# Fitting an antibody to a charged surface of ribosomal protein bL9

A protein surface that mixes charged and nonpolar groups poses a chemical problem. Covering the nonpolar groups is favourable, but it also strips water from the neighbouring charges, which then need new partners. The site studied here, formed by two helices and a loop of the large ribosomal subunit protein bL9 from Chloroflexota, was a surface of this kind.

The target sequence, possibly a single domain of the protein: MKVLLLQDVEHLGKAGEIKDVSGGFGRNYLLPKGFAVLATKSQVKQAEERLAAQRRKAEAARKEAEALAARLAELTLTFTVKVGEQDRLYGSVTNADIAAKLHEVAGIEIDRRKIGLEDPIKRTGEYEVPVELMSGVSSTLKVVVVGE

The starting antibody Fv: VH: DVQLQESGPSLVKPSQTLSLTCSVTGDPFKYFARSWIRKFPGNRLEYMGYVRSSKGANYNPSLKSRISITRDTSKNQYYLDLNSVTTEDTATYYCANYNLDYWGQGTLVTVSA VL: DIVLTQSPATLSVTPGNSVSLSCRASQSVSKNIHWYQQKSHESPRLLIKAVKTLDSGIPSRFSGSGSGTDFTLSINSVETEDFGMYFCQQSSSDHSTFGGGTKLEIK

Predicted complex (target, then binder):
């Protein structure tokens, strides 16, 4: 039987969800306790339409993230900095600096927390920095740090 | 691949609000900051401002009291509203990416009684 | 506001000759100068980023130089397709500005 939950039910679902349950569980527990009511065909159809709309939004968001991932893979960000002995920077290049550079050169808006630079860059060189745009969609950003 | 296209009225009366729409295709819309630029008669370009993906905006100080730039990610559109226009606001209006690598075709807006 | 002064306002040239277009900033903009071309009935087109970096697809006869306050766009051996308006733009501050432009026309 299909029921509309009126409140959260542990191990079953949240208030407002439609669930397919055994007739015994529905008739002897959920309905008498007031935890659920029988779902109408209209309520079931409305829930299915809402789920379909959510899937379309998630699919569009994924395609957008994949397009940005492809564009990031074509970029090279160059930092020209002052260096000391043995190619060491006087400062560092952080994930915040990388986010700011993306905005500066390409108008790209990425949260610095999505830039997977575990430690600041403290030496010149070429670096491949992972960027996780969303679950399952990532890119590798080429970062080049050179001395003045 | 990336296309920006301006739309809106070509004629606006003085003291009214000029409202334009930019539609964006071929670009992951929500990840880019977006700009408005205008070109006056006599070929002078003016950077009007930009809007960020988080809906924060930066405006030309000379326009700050009467400009608004907003965006709607669900429609892949962003908007220019310019209040209290005068004949001096007659210009070709362009939408463009923040780094100005892609521009719309431009739309002429005339402000006249 | 950072004022960009472009000179000359108009530059007449015979195709095949080389030219230089000037952009001077009222204060230092470091390397945050960009160059645009606008032909009749077209939108502006990005030519050069950050003083001297050519945008994708821009011919190598275009080049940029300068730093601080004085910047130059050079066109080596001007072609007939190069005639039009040229603008410089600074992005050093949150309020970007453009130069007044240089018209490149056939002599």
């Amino acid at each position: 039987m299909k029921v509309l939950l009126l409140q959260d039910v542990e191990h079953l679902g949240k208030a407002g969800e439609i669930k397919d349950v055994s007739g015994g569980f529905g008739r002897n527990y959920l309905l008498p306790k007031g935890f659920a009511v029988l779902a109408t065909k209209s309520q079931v159809k409305q829930a299915e339409e809402r789920l379909a709309a959510q899937r379309r939004k998630a699919e569009a968001a994924r395609k957008e993230a994949e397009a940005l991932a492809a564009r990031l893979a074509e970029l090279t960000l160059t930092f020209t900095v002052k260096v000391g002995e043995q190619d060491r920077l006087y400062g560092s290049v952080t994930n915040a600096d990388i986010a700011a550079k993306l905005h500066e050169v390409a108008g790209i808006e990425i949260d610095r927390r999505k830039i997977g630079l575990e430690d600041p860059i403290k030496r010149t060189g070429e670096y491949e920095v992972p960027v996780e745009l969303m679950s399952g969609v990532s890119s590798t950003l080429k970062v080049v740090v050179v001395g003045e | 691949d990336v296309q920006l296209q301006e739309s809106g009225p070509s004629l606006v009366k003085p003291s009214q609000t000029l409202s334009l729409t930019c539609s964006v295709t071929g670009d992951p819309f929500k990840y880019f900051a977006r700009s408005w630029i205008r070109k006056f008669p006599g070929n002078r370009l003016e950077y009007m401002g930009y809007v960020r993906s988080s809906k924060g905006a930066n405006y030309n100080p000379s326009l700050k009291s009467r400009i608004s730039i907003t965006r709607d990610t669900s429609k892949n559109q962003y908007y220019l509203d310019l209040n209290s226009v005068t004949t001096e606001d007659t210009a070709t209006y362009y939408c463009a990416n923040y780094n100005l690598d892609y521009w719309g075709q431009g739309t002429l807006v005339t402000v006249s009684a | 506001d950072i004022v960009l002064t472009q000179s000359p306002a108009t530059l007449s040239v015979t195709p095949g000759n080389s030219v230089s277009l000037s952009c001077r900033a009222s204060q230092s903009v470091s390397k945050n100068i960009h160059w645009y071309q606008q032909k009749s009935h077209e939108s502006p087109r990005l030519l050069i980023k950050a003083v001297k970096t050519l945008d994708s697809g821009i011919p190598s006869r275009f080049s940029g130089s300068g730093s601080g306050t004085d910047f130059t766009l050079s066109i080596n051996s001007v072609e007939t397709e190069d005639f039009g308006m040229y603008f410089c733009q600074q992005s050093s501050s949150d309020h970007s500005t453009f130069g007044g432009g240089t018209k490149l026309e056939i002599k």

All structures and binding effects were computed, and none was tested by experiment. Numbering runs sequentially along each chain, without an antibody numbering scheme. Binder residues are marked VH or VL, and unmarked residues belong to the target. Each variant was built on, and compared with, the best design up to that point, called the working design.

## CDR-H1 along the helix from E64 to R71

The first swap was VH P28F, at a proline that rested against E64, A67 and L68. The variant was predicted to bind far less strongly than the working design. It had no reliable docked arrangement, so its contacts could not be read. Proline is compact and restrains the backbone, and phenylalanine may have both crowded the helix and loosened the loop.

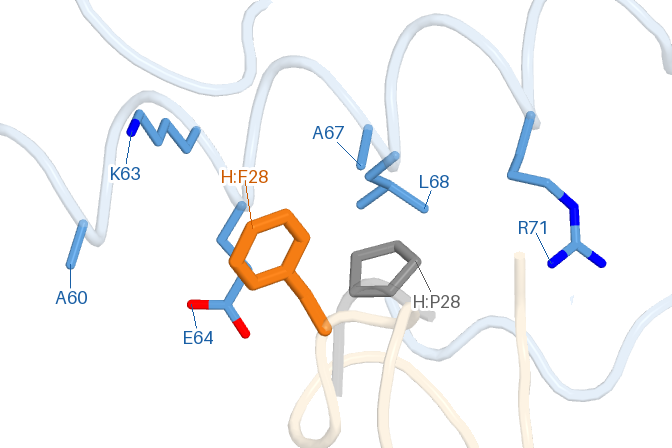
VH P28F near E64, A67 and L68, with the old side chain in gray, the new one in orange and target residues in blue. Only one of the repeated predictions is pictured each time, with dashes for its possible hydrogen bonds; the text counts only contacts that most of the models share.

VH P28S/Y31F paired a small polar residue at that position with removal of a tyrosine hydroxyl. VH Y31 lay against E64, A65 and L68, and its backbone hydrogen-bonded to that of E109. Together the swaps greatly impaired predicted binding, and the complex could not be modelled with confidence. Serine may have given up proline's rigidity and nonpolar contact, but the two effects could not be separated.

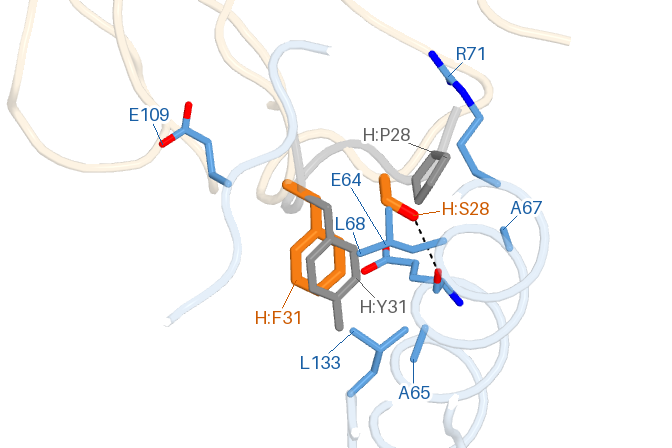
VH P28S/Y31F with E64, A65, A67, L68 and E109.

VH P28M/R52K replaced the same proline along with a CDR-H2 arginine that lay against E109 and formed a salt bridge with it. The modelled interaction lost much of its strength, and no dependable pose emerged. Methionine kept the nonpolar character and lysine the charge, so shape or flexibility probably mattered at one or both positions.

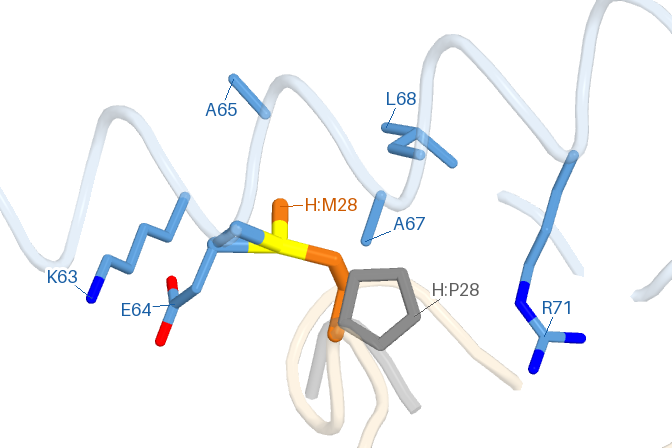
VH P28M beside E64, A67 and L68.

VH F32V shortened an aromatic side chain that touched L68, R71 and I108, spanning the helix and the target loop. The prediction placed this variant far below the working design, with its position on the target unresolved. In this background, valine was plausibly too short to bridge the two elements.

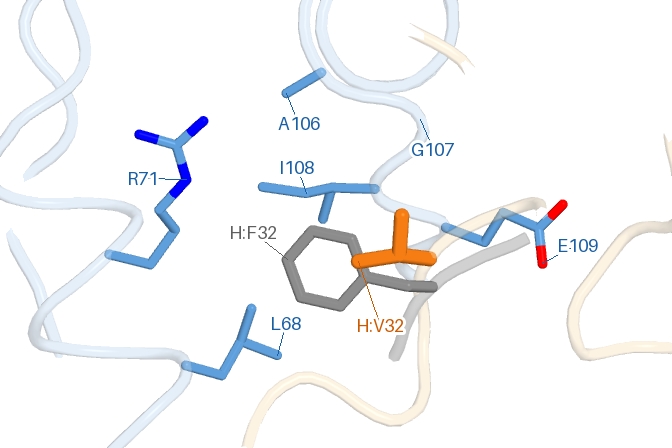
VH F32V among L68, R71 and I108.

VH D27N neutralized an aspartate that formed a salt bridge with R71. Under this swap, interaction with the target was expected to be disfavoured, though less severely than in the preceding variants. The pose was again uncertain. Because asparagine is nearly the same size as aspartate, the lost charge was the likely cause.

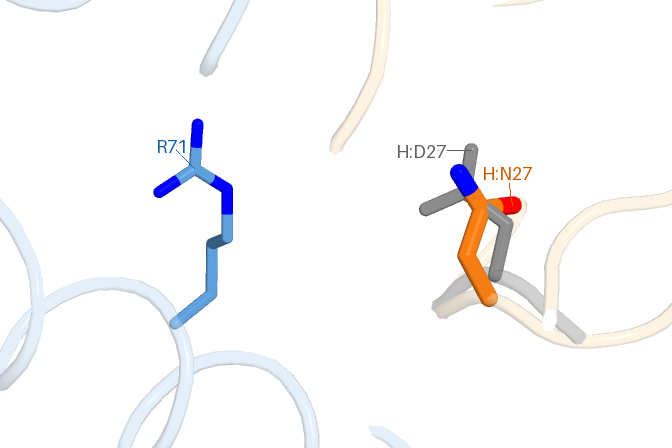
VH D27N and the target's R71.

## The light chain beside E104

VL N32Q lengthened a CDR-L1 amide that only grazed E104. The variant was predicted to bind about as strongly as the working design, and the swap was not kept. Glutamine did reach E104 with a hydrogen bond. At an exposed edge, such a bond may merely replace one with water and bring little net gain.

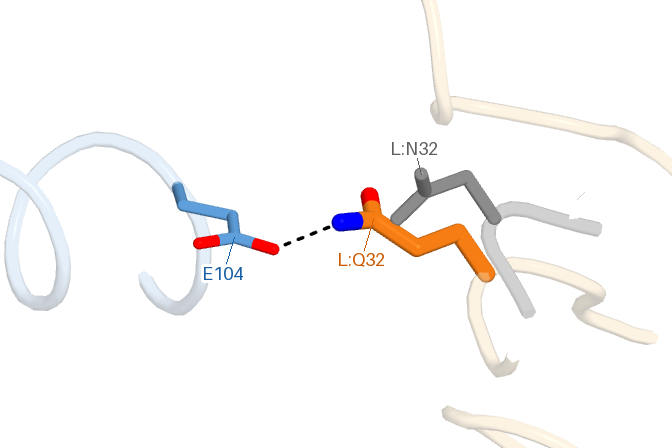
VL N32Q next to E104.

## The heavy chain around L68 and I108

VH F32E put a carboxylate in place of the ring that contacted L68, R71 and I108. This sharply reduced predicted binding and left no trustworthy model of the complex. Glutamate might in principle have paired with R71, but it would also have sat beside two nonpolar side chains and near the acidic E109, probably a poor setting for a negative charge.

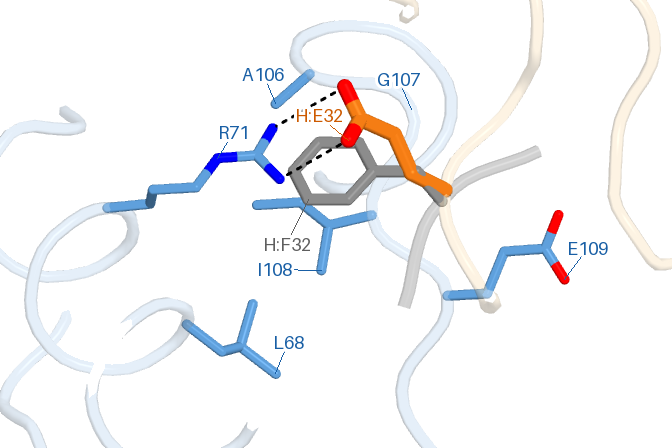
VH F32E with L68, R71, I108 and E109.

VH P28W brought the largest side chain to the proline's place against E64, A67 and L68. The computed interaction weakened greatly, and the binder found no well-defined placement. As with phenylalanine, extra nonpolar area seemed unable to make up for the loss of a compact, rigid residue.

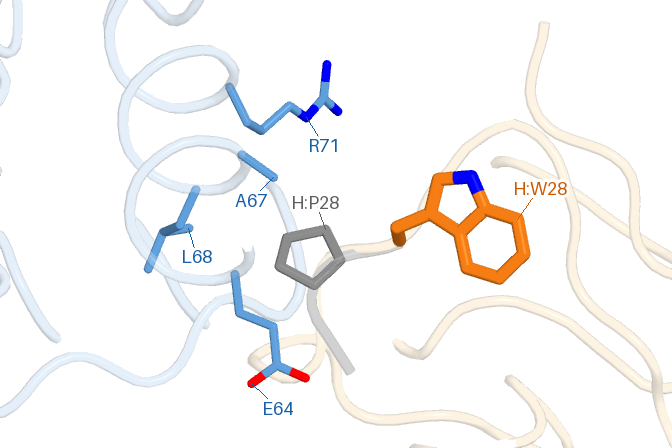
VH P28W against E64, A67, L68 and R71.

## Contacts near H103 and G107

VH A33G/Y98L altered two loops at once. VH A33 touched E109 and made a main-chain hydrogen bond with the backbone of G107, while VH Y98 in CDR-H3 lay over H103 and G107. The prediction put the pair well below the working design, without a credible pose. Glycine could have made the bonded backbone too mobile, and leucine could have covered the surface less well than a flat ring, but neither was tested alone.

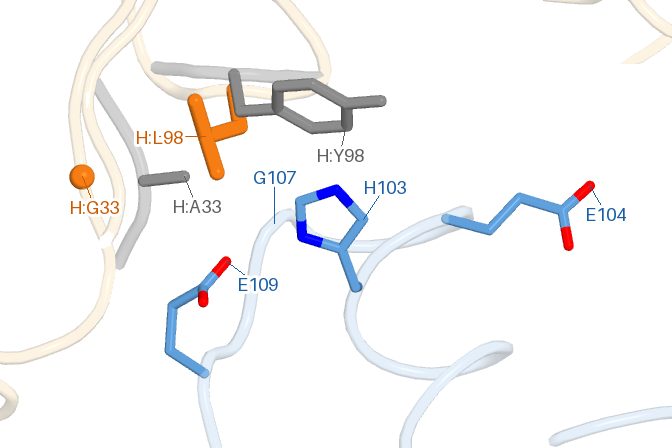
VH A33G/Y98L laid onto the earlier design's pose, with H103, G107 and E109.

VH Y50R replaced a CDR-H2 tyrosine that only brushed H103. Interaction was predicted to be strongly disfavoured, and the docking was unreliable. So slight a contact did not explain so large a loss. The tyrosine may have supported the antibody's own loops.

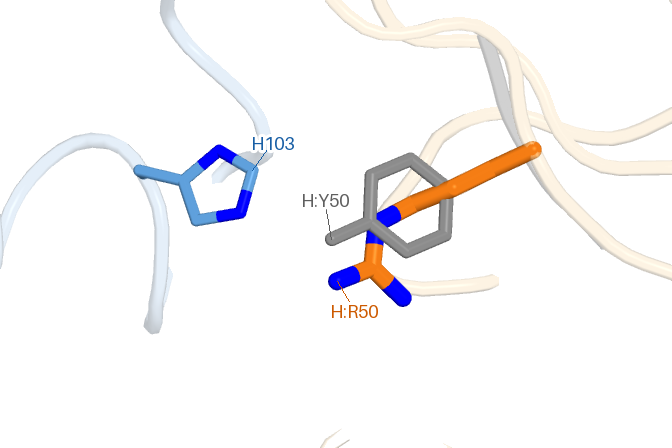
VH Y50R laid onto the earlier design's pose, near H103.

## The helix face at A61 and E64

VH K30R exchanged one basic residue for another where lysine made only glancing contact with A61 and E64. This variant was predicted to bind more strongly, and it became the working design. Arginine settled against both residues and formed a salt bridge with E64. Since the charge was unchanged, the gain probably came from the reach and broad hydrogen-bonding surface of the guanidinium group.

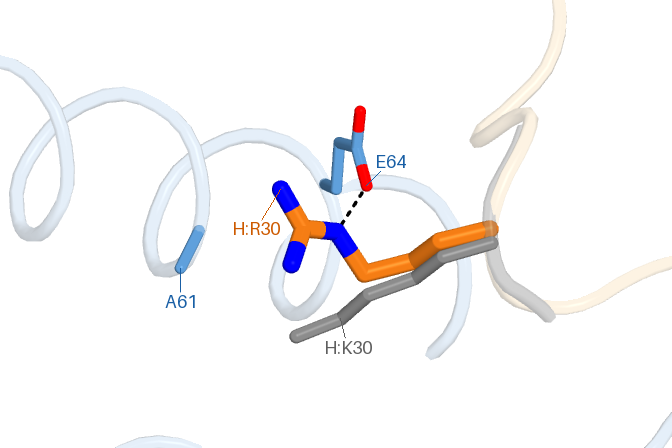
VH K30R with A61 and E64.

VH P28F was then tried with VH R30 in place, the proline still resting on E64, A67 and L68. The swap again severely impaired predicted binding and gave no convincing pose. The added salt bridge apparently did not make this position tolerant of an aromatic ring.

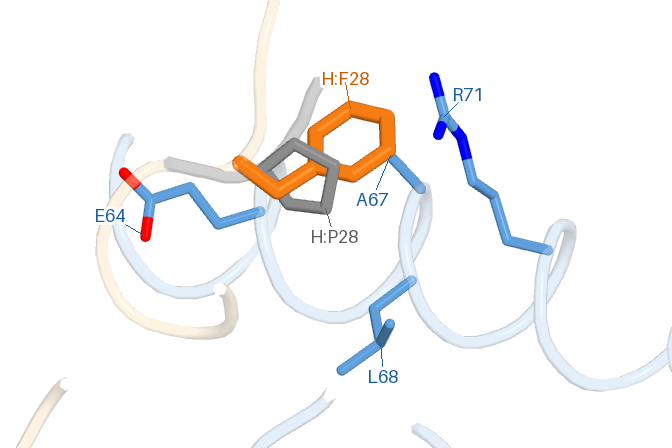
VH P28F near E64, A67, L68 and R71.

## Between the helices and the G107 to E109 loop

VH F32V/N99V introduced two valines. In the working design VH F32 now contacted L68 and I108, while VH N99 touched A106 and hydrogen-bonded to the backbone of V105. The modelled interaction kept roughly its strength, and the swaps were not carried forward.

VH V32 only skimmed R71, G107 and E109, and VH V99 kept the A106 contact without the hydrogen bond. The backbone of VH R30 gained a bond to E64, while that of VH G26 lost one to R71. Valine at VH position 32 had been very costly in the starting design, so its effect depended on context. VH R30, VH V99 or both may have compensated.

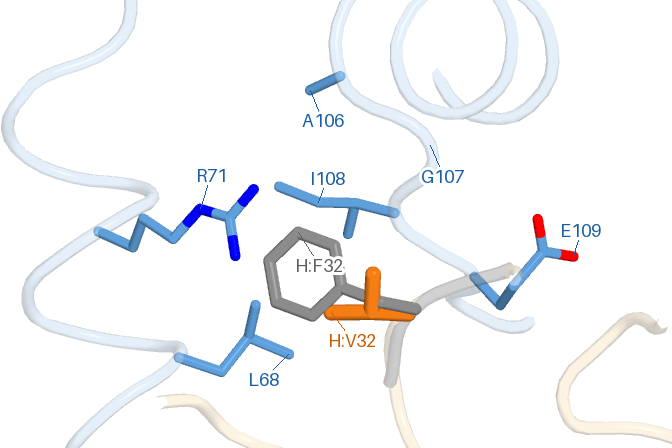
VH F32V among L68, R71, G107, I108 and E109.

VH Y31F/S53N changed the tyrosine that lay on E64, A65 and L68 and bonded to the E109 backbone, together with a serine that sat against E109. The prediction placed this variant below the working design. VH F31 kept the backbone bond and the E64 and L68 contacts but lost A65. VH N53 hardly reached E109, and the bond from VH G26 to R71 disappeared. A looser fit on either side could have accounted for the decline.

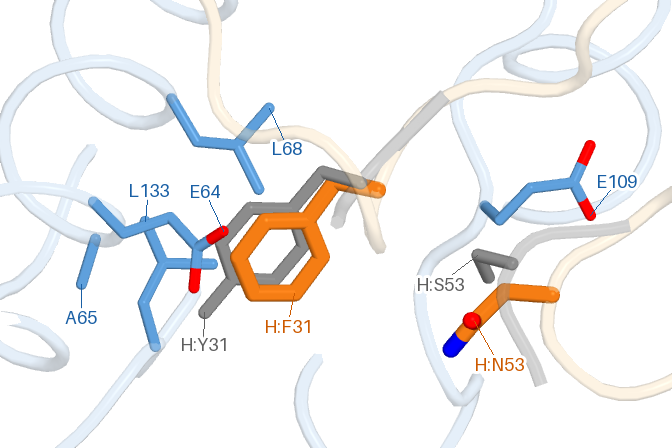
VH Y31F/S53N with E64, A65, L68 and E109.

VH A33T/R52G added a hydroxyl at one position and removed a side chain at another. VH A33 touched E109 and bonded to the G107 backbone, while VH R52 lay against H103 and E109 and formed a salt bridge with the latter. Interaction was predicted to be strongly favoured, and this variant became the working design.

VH T33 kept the G107 bond and added hydrogen bonds to H103 and E109. VH G52 made almost no contact, but VH S53 traded its packing for backbone and side-chain hydrogen bonds to E109, and the backbone of VH S54 joined in. VH F32 lost its contact with L68. Removing the arginine may have let CDR-H2 close around the carboxylate, with well-placed neutral donors outweighing the lost salt bridge. Neither swap was tested alone, so the credit belonged to the pair.

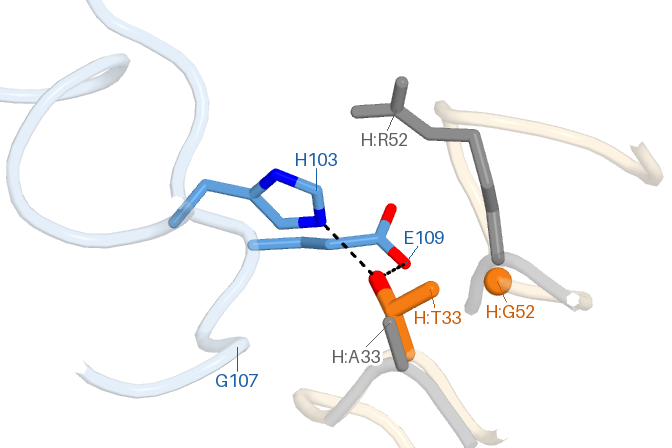
VH A33T/R52G with H103, G107 and E109.

## What the site asked of a binder

The best design overall carried VH K30R/A33T/R52G. It was predicted to bind far more strongly than the start, with a confidently modelled interface.

Its sequence: VH: DVQLQESGPSLVKPSQTLSLTCSVTGDPFRYFTRSWIRKFPGNRLEYMGYVGSSKGANYNPSLKSRISITRDTSKNQYYLDLNSVTTEDTATYYCANYNLDYWGQGTLVTVSA VL: DIVLTQSPATLSVTPGNSVSLSCRASQSVSKNIHWYQQKSHESPRLLIKAVKTLDSGIPSRFSGSGSGTDFTLSINSVETEDFGMYFCQQSSSDHSTFGGGTKLEIK

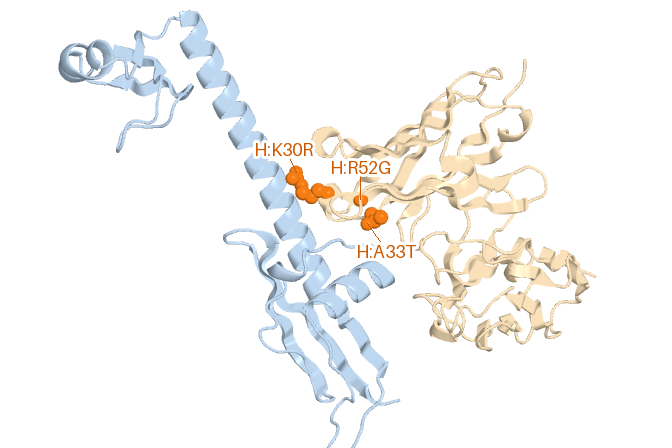
The final complex, with the target in pale blue, the binder in pale orange and the side chains that differ from the start as orange spheres.

The predictions favoured an interface carried by the heavy chain. Along the first helix, they favoured compact, rigid VH P28 against A67 and L68, arginine at VH position 30 to pair with E64, and VH Y31 lying on E64, A65 and L68. VH F32 supplied nonpolar contact with I108, although valine was tolerated in one combination.

At the target loop, the models favoured backbone pairing from VH Y31 and VH T33, and a cradle of hydrogen bonds around E109 from VH T33, VH S53, VH S54 and the backbone of VH K55, with glycine at VH position 52. Aromatic VH Y98 covered H103 and G107, and VH N99 met V105 and A106.

The predictions argued against replacing VH P28, especially with an aromatic residue, and against glutamate at VH position 32 or arginine at VH position 50. Neutralizing VH D27 was also unfavourable in the starting design, though its salt bridge was not among the final contacts. An extra hydrogen bond to E104 offered no clear predicted benefit, and at the acidic residues the placement of donors appeared to matter more than positive charge alone.